Nanobody edits against an Idiomarina DUF4376 protein

Target, a DUF4376 domain-containing protein from unclassified Idiomarina (possibly a single domain of it): MFTYIYQGNTYTNTDIAYMRNLGMDDEAIEAVHSQKEYELERANAGVRDECEKRITKHWSPIGQINAALGIYSAAEAQDCIDCINAHRSACNLLLERSDLLDVNYTDDAHWPSV

Starting nanobody: QVQLQESGGGLVQAGGSLRLSCVASGRIDDNNNMVWFRQAPGKERKFVAAIAYSLIIYAESVKGRFTISRDNAKNTVHLQMNSLKPEDTAVYYCHSYDVDTDEKYWGKGTQVTVSS

The two are predicted to dock like this:
């Protein structure tokens, strides 16, 4: 969850109108928005890393290459594609969330069980 | 090109229910993330619910009250909204992401207003 401190109090609402009503000047507002944006970019990187970790648990990088080259049976190659696509789909859902900082993206509930 | 059209919005009293529909003009299948977002005036667009491949995910604020479902025969996604609250008031947008092509589509939105 993203939070900031202003005059000794903790807040979560980052709407410009709300922050101005607290008495924050434009420089303070921009500093809070910049920090939130930085934390969101770190979370986005974490989501991508989690996705890769989960895919490679089932299909090593070499295994993924072998599936693409036709070394496995057609059914096994399709299983690899389905696993990758399901995880990419879940990853994209998380990356599109503006509330990602409130989400535990390592929870299995966000990812395919494949 | 896929076009998305939302319907089912309107005015409802707190505690009431509405059912939103999103109809796609082209074929949608398991490779399409189908997502509902909502946006209140002056606020950021926020995630509500998604159905993506084998996953159904809800925002914490709507868990237990909203249900997303897909009707593949009709290229339609629904959002059943129960126990509505004034804070649910927003324009609700249907969104599609195609994982194979990276193409994204947005509907025009449907207004939901919950009066106290």
């Amino acid at each position: 969850m993203f939070t900031y401190i202003y005059q000794g109090n903790t807040y979560t609402n980052t709407d410009i109108a709300y922050m101005r009503n607290l008495g924050m000047d434009d420089e303070a507002i921009e500093a809070v928005h910049s920090q939130k944006e930085y934390e969101l970019e770190r979370a986005n990187a974490g989501v991508r890393d989690e996705c890769e970790k989960r895919i490679t648990k089932h299909w090593s990088p070499i295994g993924q290459i072998n599936a693409a080259l036709g070394i496995y049976s057609a059914a096994e190659a399709q299983d690899c594609i389905d696993c990758i696509n399901a995880h990419r789909s879940a990853c994209n859902l998380l990356l599109e969330r503006s509330d990602l900082l409130d989400v535990n993206y390592t929870d299995d509930a966000h990812w395919p069980s494949v | 090109q896929v076009q998305l059209q939302e319907s089912g919005g309107g005015l409802v009293q707190a505690g009431g229910s509405l059912r939103l529909s999103c109809v796609a003009s082209g074929r949608i299948d398991d490779n399409n993330n189908m997502v509902w977002f909502r946006q209140a005036p002056g606020k950021e667009r926020k995630f509500v619910a998604a159905i993506a491949y084998s996953l159904i995910i809800y925002a914490e604020s709507v868990k237990g009250r909203f249900t997303i479902s897909r009707d593949n025969a009709k290229n339609t996604v629904h959002l059943q909204m129960n126990s509505l609250k004034p804070e649910d008031t927003a324009v609700y947008y249907c969104h599609s992401y195609d994982v194979d092509t990276d193409e994204k589509y947005w509907g025009k939105g449907t207004q939901v207003t919950v009066s106290s």

The target's site combines helical residues, including N85, A86, R88, S89, A90, N92, L93, E96 and H110, with loop residues such as D15, R97, S98 and W111. Both chains are numbered sequentially, with no antibody scheme. All structures and outcomes here are computed, and none is measured. Every edit is to the nanobody, and the running best is initially the starting design.

1. What does V35D/S54N do? V35 in CDR1 grazes target L93, while S54 in CDR2 has no lasting contact. Prediction: the edits are very damaging, and no reliable pose emerges. A charge beside a leucine may be costly, though S54N could also contribute.

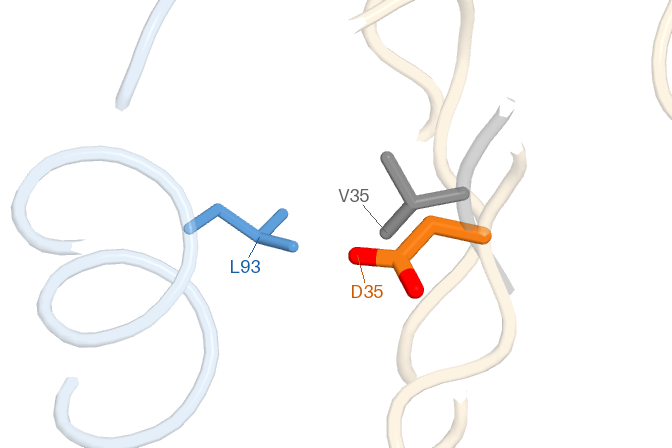
V35D beside target L93, with the old side chain gray, the new one orange and target residues blue. The close-ups each come from a single predicted structure, whose polar contacts are dashed; the text goes by what most predictions agree on, which may be fewer bonds.

2. How does H95R/Y97H fare in CDR3? H95 hydrogen-bonds to and rests against target E96, and Y97 lies against target N92. Prediction: computed binding goes down sharply, leaving the placement uncertain. Arginine could in principle pair with E96, but may be too long to replace histidine here.

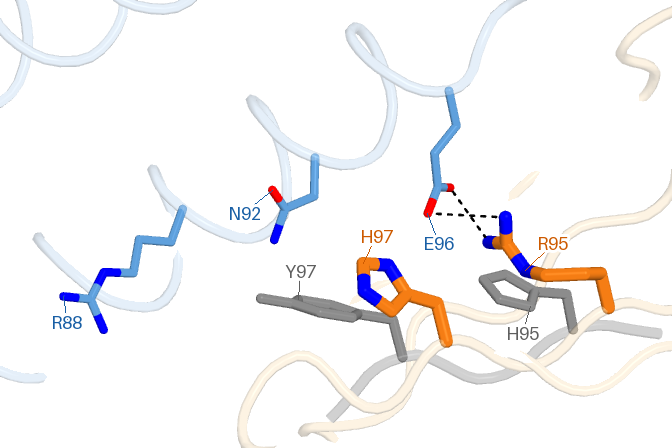
H95R/Y97H with target R88, N92 and E96.

3. What follows from N31D/I57Y? N31 in CDR1 brushes target N85, and I57 in CDR2 skims target L93, R97, A109 and H110. Prediction: affinity is far lower, with no dependable pose. Either the new charge or the bulky ring might be responsible.

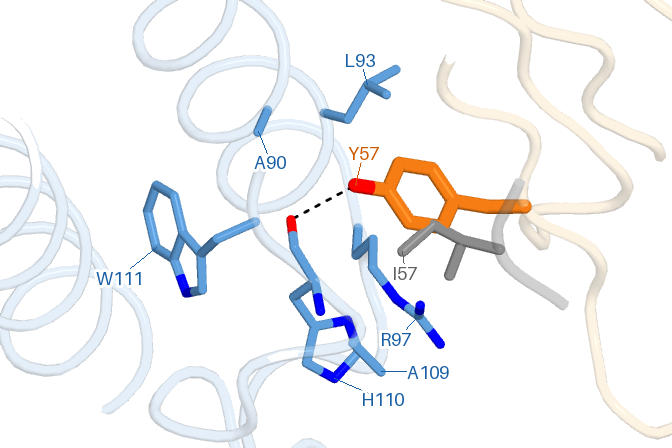
I57Y with target L93, R97, A109 and H110.

4. What is the effect of Y53W/L55F in CDR2? Y53 sits against target A86, and L55 against target A90 and W111. Prediction: the modelled interface deteriorates severely, and the mutant has no convincing placement. Both side chains grow, possibly crowding the loop against the helix.

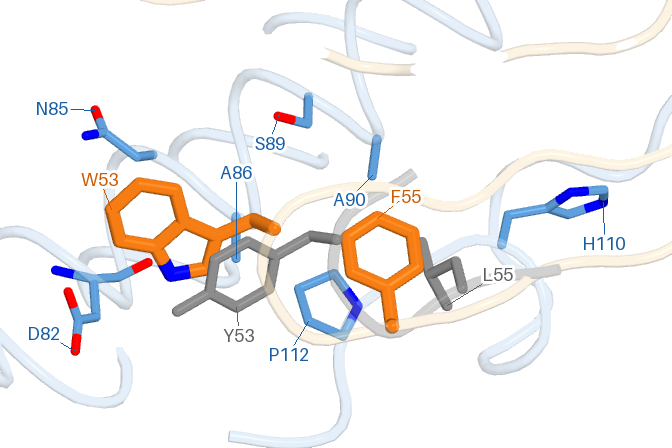
Y53W/L55F with target A86, A90 and H110.

5. What about A52L/L55I in CDR2? A52 contacts target L93, and L55 contacts target A90 and W111. Prediction: the pair is tolerated, with binding essentially unchanged, and is not carried forward. L52 reaches A90 and L93, while I55 meets W111 and P112. Binder V35 and F37 gain packing on L93, but hydrogen bonds from N33 to the target's S89 backbone and from H95 to E96 disappear. Gains and losses may cancel.

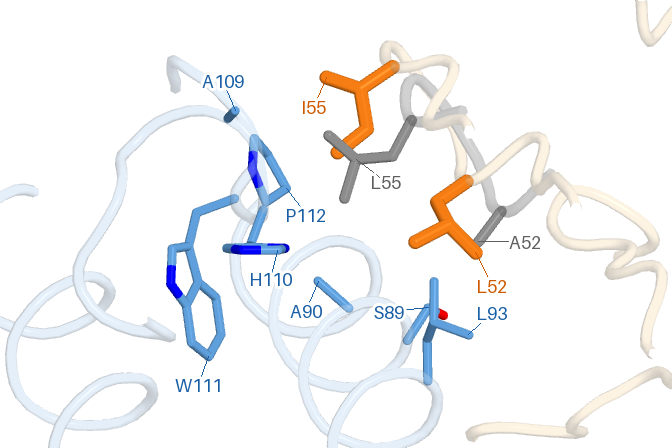
A52L/L55I with target A90, L93, W111 and P112.

6. How does L55Y/D100F compare? L55 rests on target A90 and W111, and D100 in CDR3 hydrogen-bonds to target N85. Prediction: binding is greatly reduced, and no trustworthy pose remains. Phenylalanine cannot make that hydrogen bond, and tyrosine may fit poorly at 55.

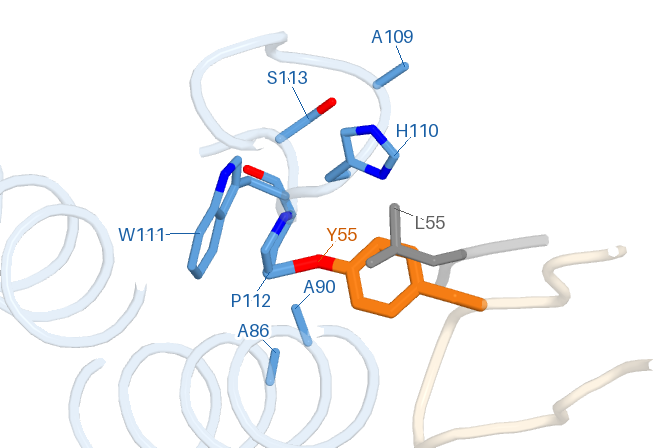
L55Y with target A90, H110 and W111.

7. What happens with N31Y/N33G in CDR1? N31 lightly touches target N85. N33 lies against target S89 and hydrogen-bonds to it, backbone included. Prediction: the mutant is heavily damaged, with its position unresolved. Glycine removes the side chain that engaged S89, although N31Y may share the blame.

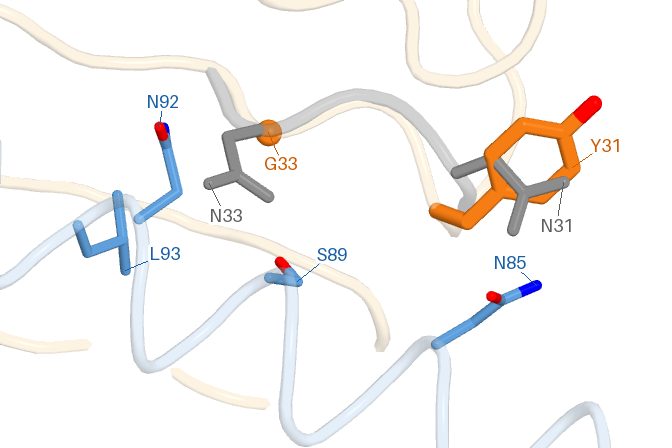
N31Y/N33G laid onto the running best's pose, with target N85, S89, N92 and L93.

8. And N33S/L55T? N33 bonds to target S89, while L55 supplies nonpolar contact with target A90 and W111. Prediction: computed binding falls steeply, without a credible pose. Both replacements are smaller and may leave gaps at the interface.

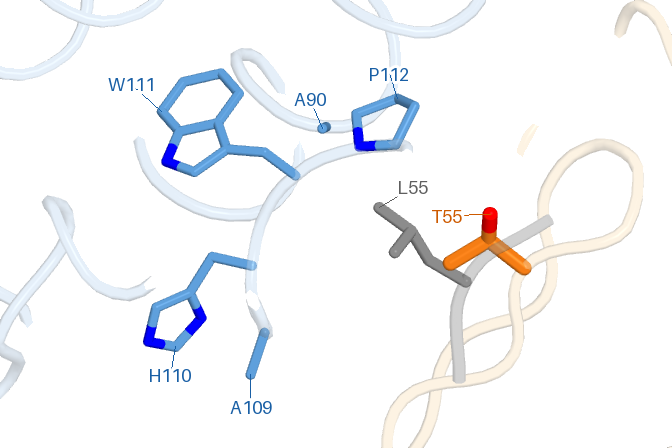
L55T with target A90, W111 and P112.

9. What does I57W/A59V bring to CDR2? I57 skims target L93, R97, A109 and H110, and A59 just reaches R97. Prediction: affinity is much lower, and the placement is unreliable. Light contact need not mean spare room, and the added bulk may not fit.

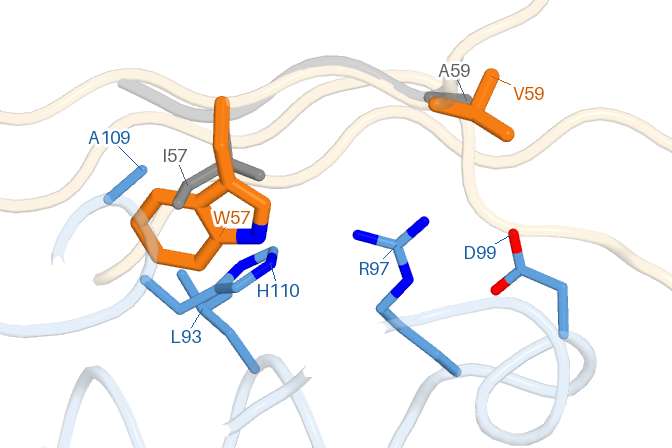
I57W/A59V laid onto the running best's pose, with target L93, R97 and H110.

10. Where does L55I/Y97Q lead? L55 touches target A90 and W111, and Y97 touches target N92. Prediction: binding is reduced, so the starting design remains the running best. I55 contacts A90 and P112 but not W111, while Q97 contacts N92 and E96. L55I also appears in the tolerated mutant 5, which casts suspicion on Y97Q, although A52L may have compensated there.

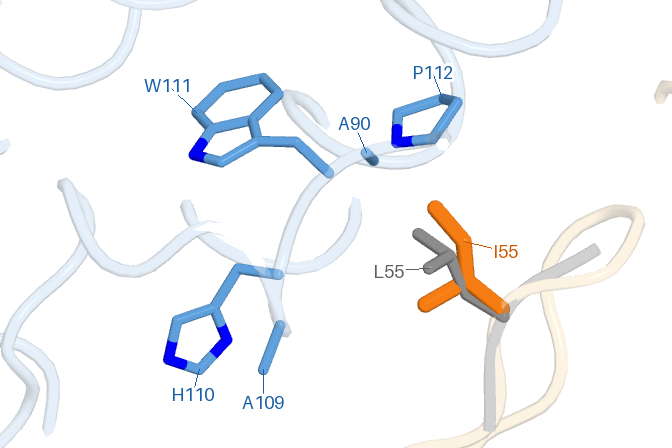
L55I with target A90, W111 and P112.

11. What comes of N33Y/Y97S? N33 in CDR1 hydrogen-bonds to target S89, and Y97 in CDR3 leans on target N92. Prediction: the pair is advantageous, and this mutant becomes the running best. Y33 stretches across target S89, N92, L93 and E96, hydrogen-bonding to E96. S97 makes no persistent contact, and binder D102 loses its salt bridge to target R88. The small serine plausibly frees room for a ring to cover the helix from position 33, but neither edit is tested alone.

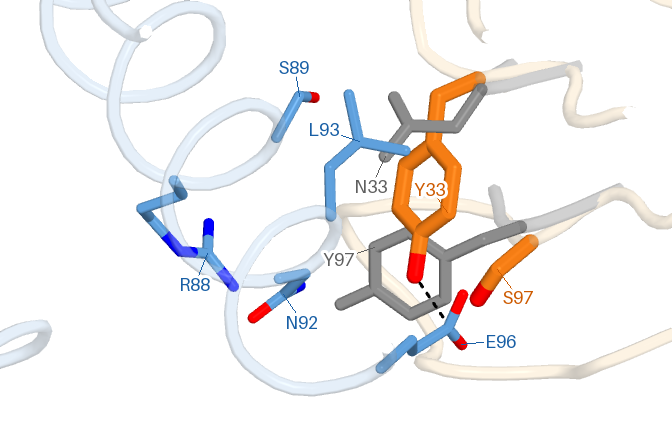
N33Y/Y97S with target S89, N92, L93 and E96.

12. How does A52P/L55F behave on this background? A52 grazes target S89 and L93, while L55 rests on target A90, H110 and W111. Prediction: the modelled interface deteriorates greatly. P52 contacts S89, F55 contacts A90, W111 and P112, and binder Y53 gains a hydrogen bond to target D82. These contacts do not explain the drop, though proline might strain CDR2.

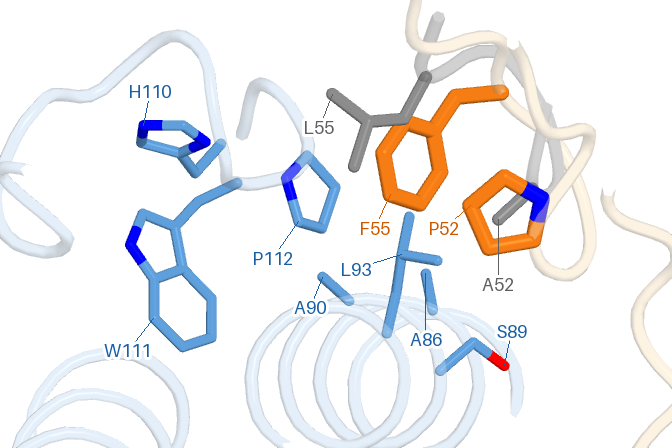
A52P/L55F with target S89, A90, W111 and P112.

13. What is expected of Y53E/I57L? Y53 now lies against target N85 and A86, and I57 skims target L93, R97, A109 and H110. Prediction: the edits are strongly damaging, and no reliable pose is found. Glutamate might be repelled by nearby target D82, or leucine's different branching might disturb CDR2.

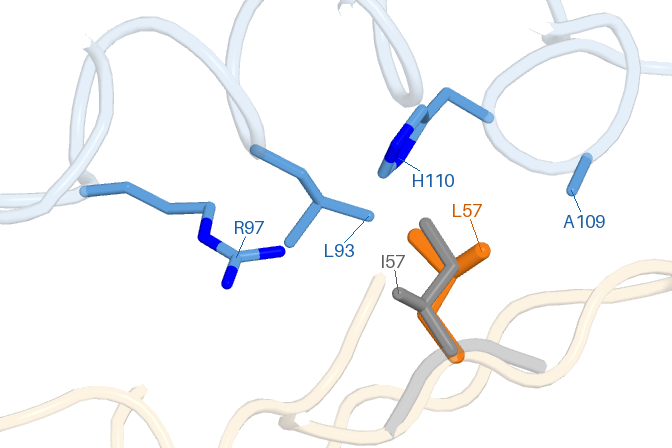
I57L laid onto the running best's pose, with target L93, R97, A109 and H110.

14. How about N31Y/I57L? N31 brushes target N85, while I57 has light contacts around target L93 and H110. Prediction: computed binding goes down a long way. Y31 covers target D82, N85 and A86, hydrogen-bonding to D82 and, through its backbone, to S89. L57 still touches only lightly. Binder Y53 loses N85 and A86, and L55 loses W111, so the new ring may displace CDR2.

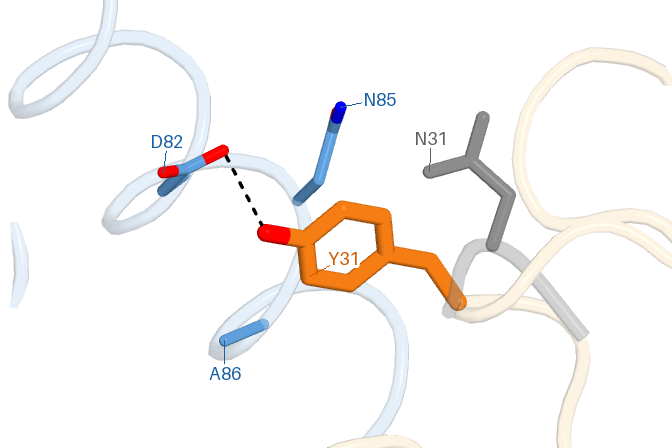
N31Y with target D82, N85 and A86.

15. What does D100K/D102I do in CDR3? In the running best, D100 forms a salt bridge with target R88, and D102 grazes target N92. Prediction: affinity is far lower, with no settled placement. Removing both acids and putting lysine near R88 probably turns attraction into repulsion.

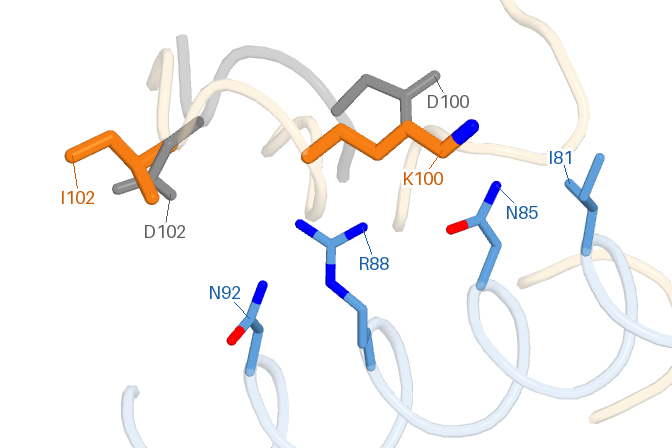
D100K/D102I laid onto the running best's pose, with target N85, R88 and N92.

16. How does I57L/V99N fare? I57 lightly touches target L93, R97, A109 and H110. V99 in CDR3 nestles against target N85, R88 and S89, and its backbone hydrogen-bonds to R88. Prediction: binding is sharply reduced. L57 packs against L93, and N99 hydrogen-bonds to S89 and N92 but gives up N85 and R88. The new bonds may not repay that loss, although I57L, shared with mutants 13 and 14, is also suspect.

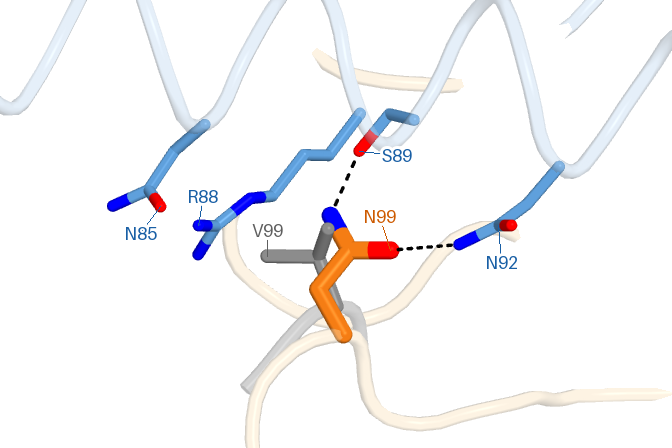
V99N with target N85, R88, S89 and N92.

17. What results from A52N/Y53I in CDR2? A52 grazes target S89 and L93, and Y53 rests against target N85 and A86. Prediction: the modelled interface improves, making this mutant the running best. Neither new residue holds a steady contact. Instead, binder N31 settles against target A86 and makes a backbone hydrogen bond to S89, while framework F47 gains L93. Y33 loses N92 and E96. Removing the ring at 53 may let CDR1 sit closer, but the two edits cannot be separated.

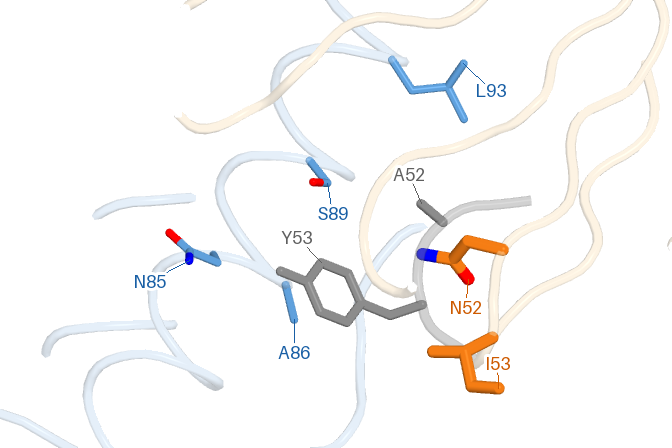
A52N/Y53I with target N85, A86, S89 and L93.

The best design overall carries N33Y/A52N/Y53I/Y97S, with a confidently modelled interface and predicted binding far better than at the start.

Final nanobody: QVQLQESGGGLVQAGGSLRLSCVASGRIDDNNYMVWFRQAPGKERKFVAAINISLIIYAESVKGRFTISRDNAKNTVHLQMNSLKPEDTAVYYCHSSDVDTDEKYWGKGTQVTVSS

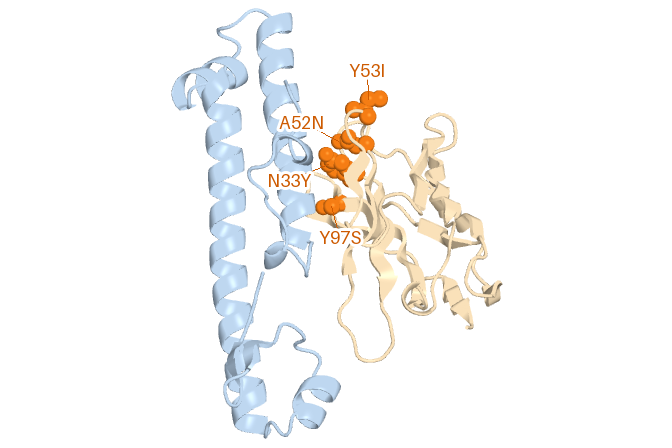
The final complex, with the target pale blue, the nanobody pale orange and side chains that differ from the start as orange spheres.

For this target, the predictions favor nonpolar cover over L93, supplied by binder Y33, V35, F47 and A50. They favor an aromatic ring at 33 together with a small residue at 97, and asparagine at 52 together with isoleucine at 53. Along the same target helix, binder N31 and N32 hydrogen-bond to S89, the compact V99 fits against N85 and R88, and H95 and the positive K104 engage E96. Aliphatic L55 and I57 meet target W111 and H110, while framework K43 pairs with target D15 and the R45 backbone bonds to target S98.

The predictions disfavor mutants with aromatic rings at 31, 55 or 57, leucine at 57, very small residues at 33, acids at 35 or 53, or a positive charge facing target R88. Since all edits come in pairs, these are cautions rather than verdicts on single residues.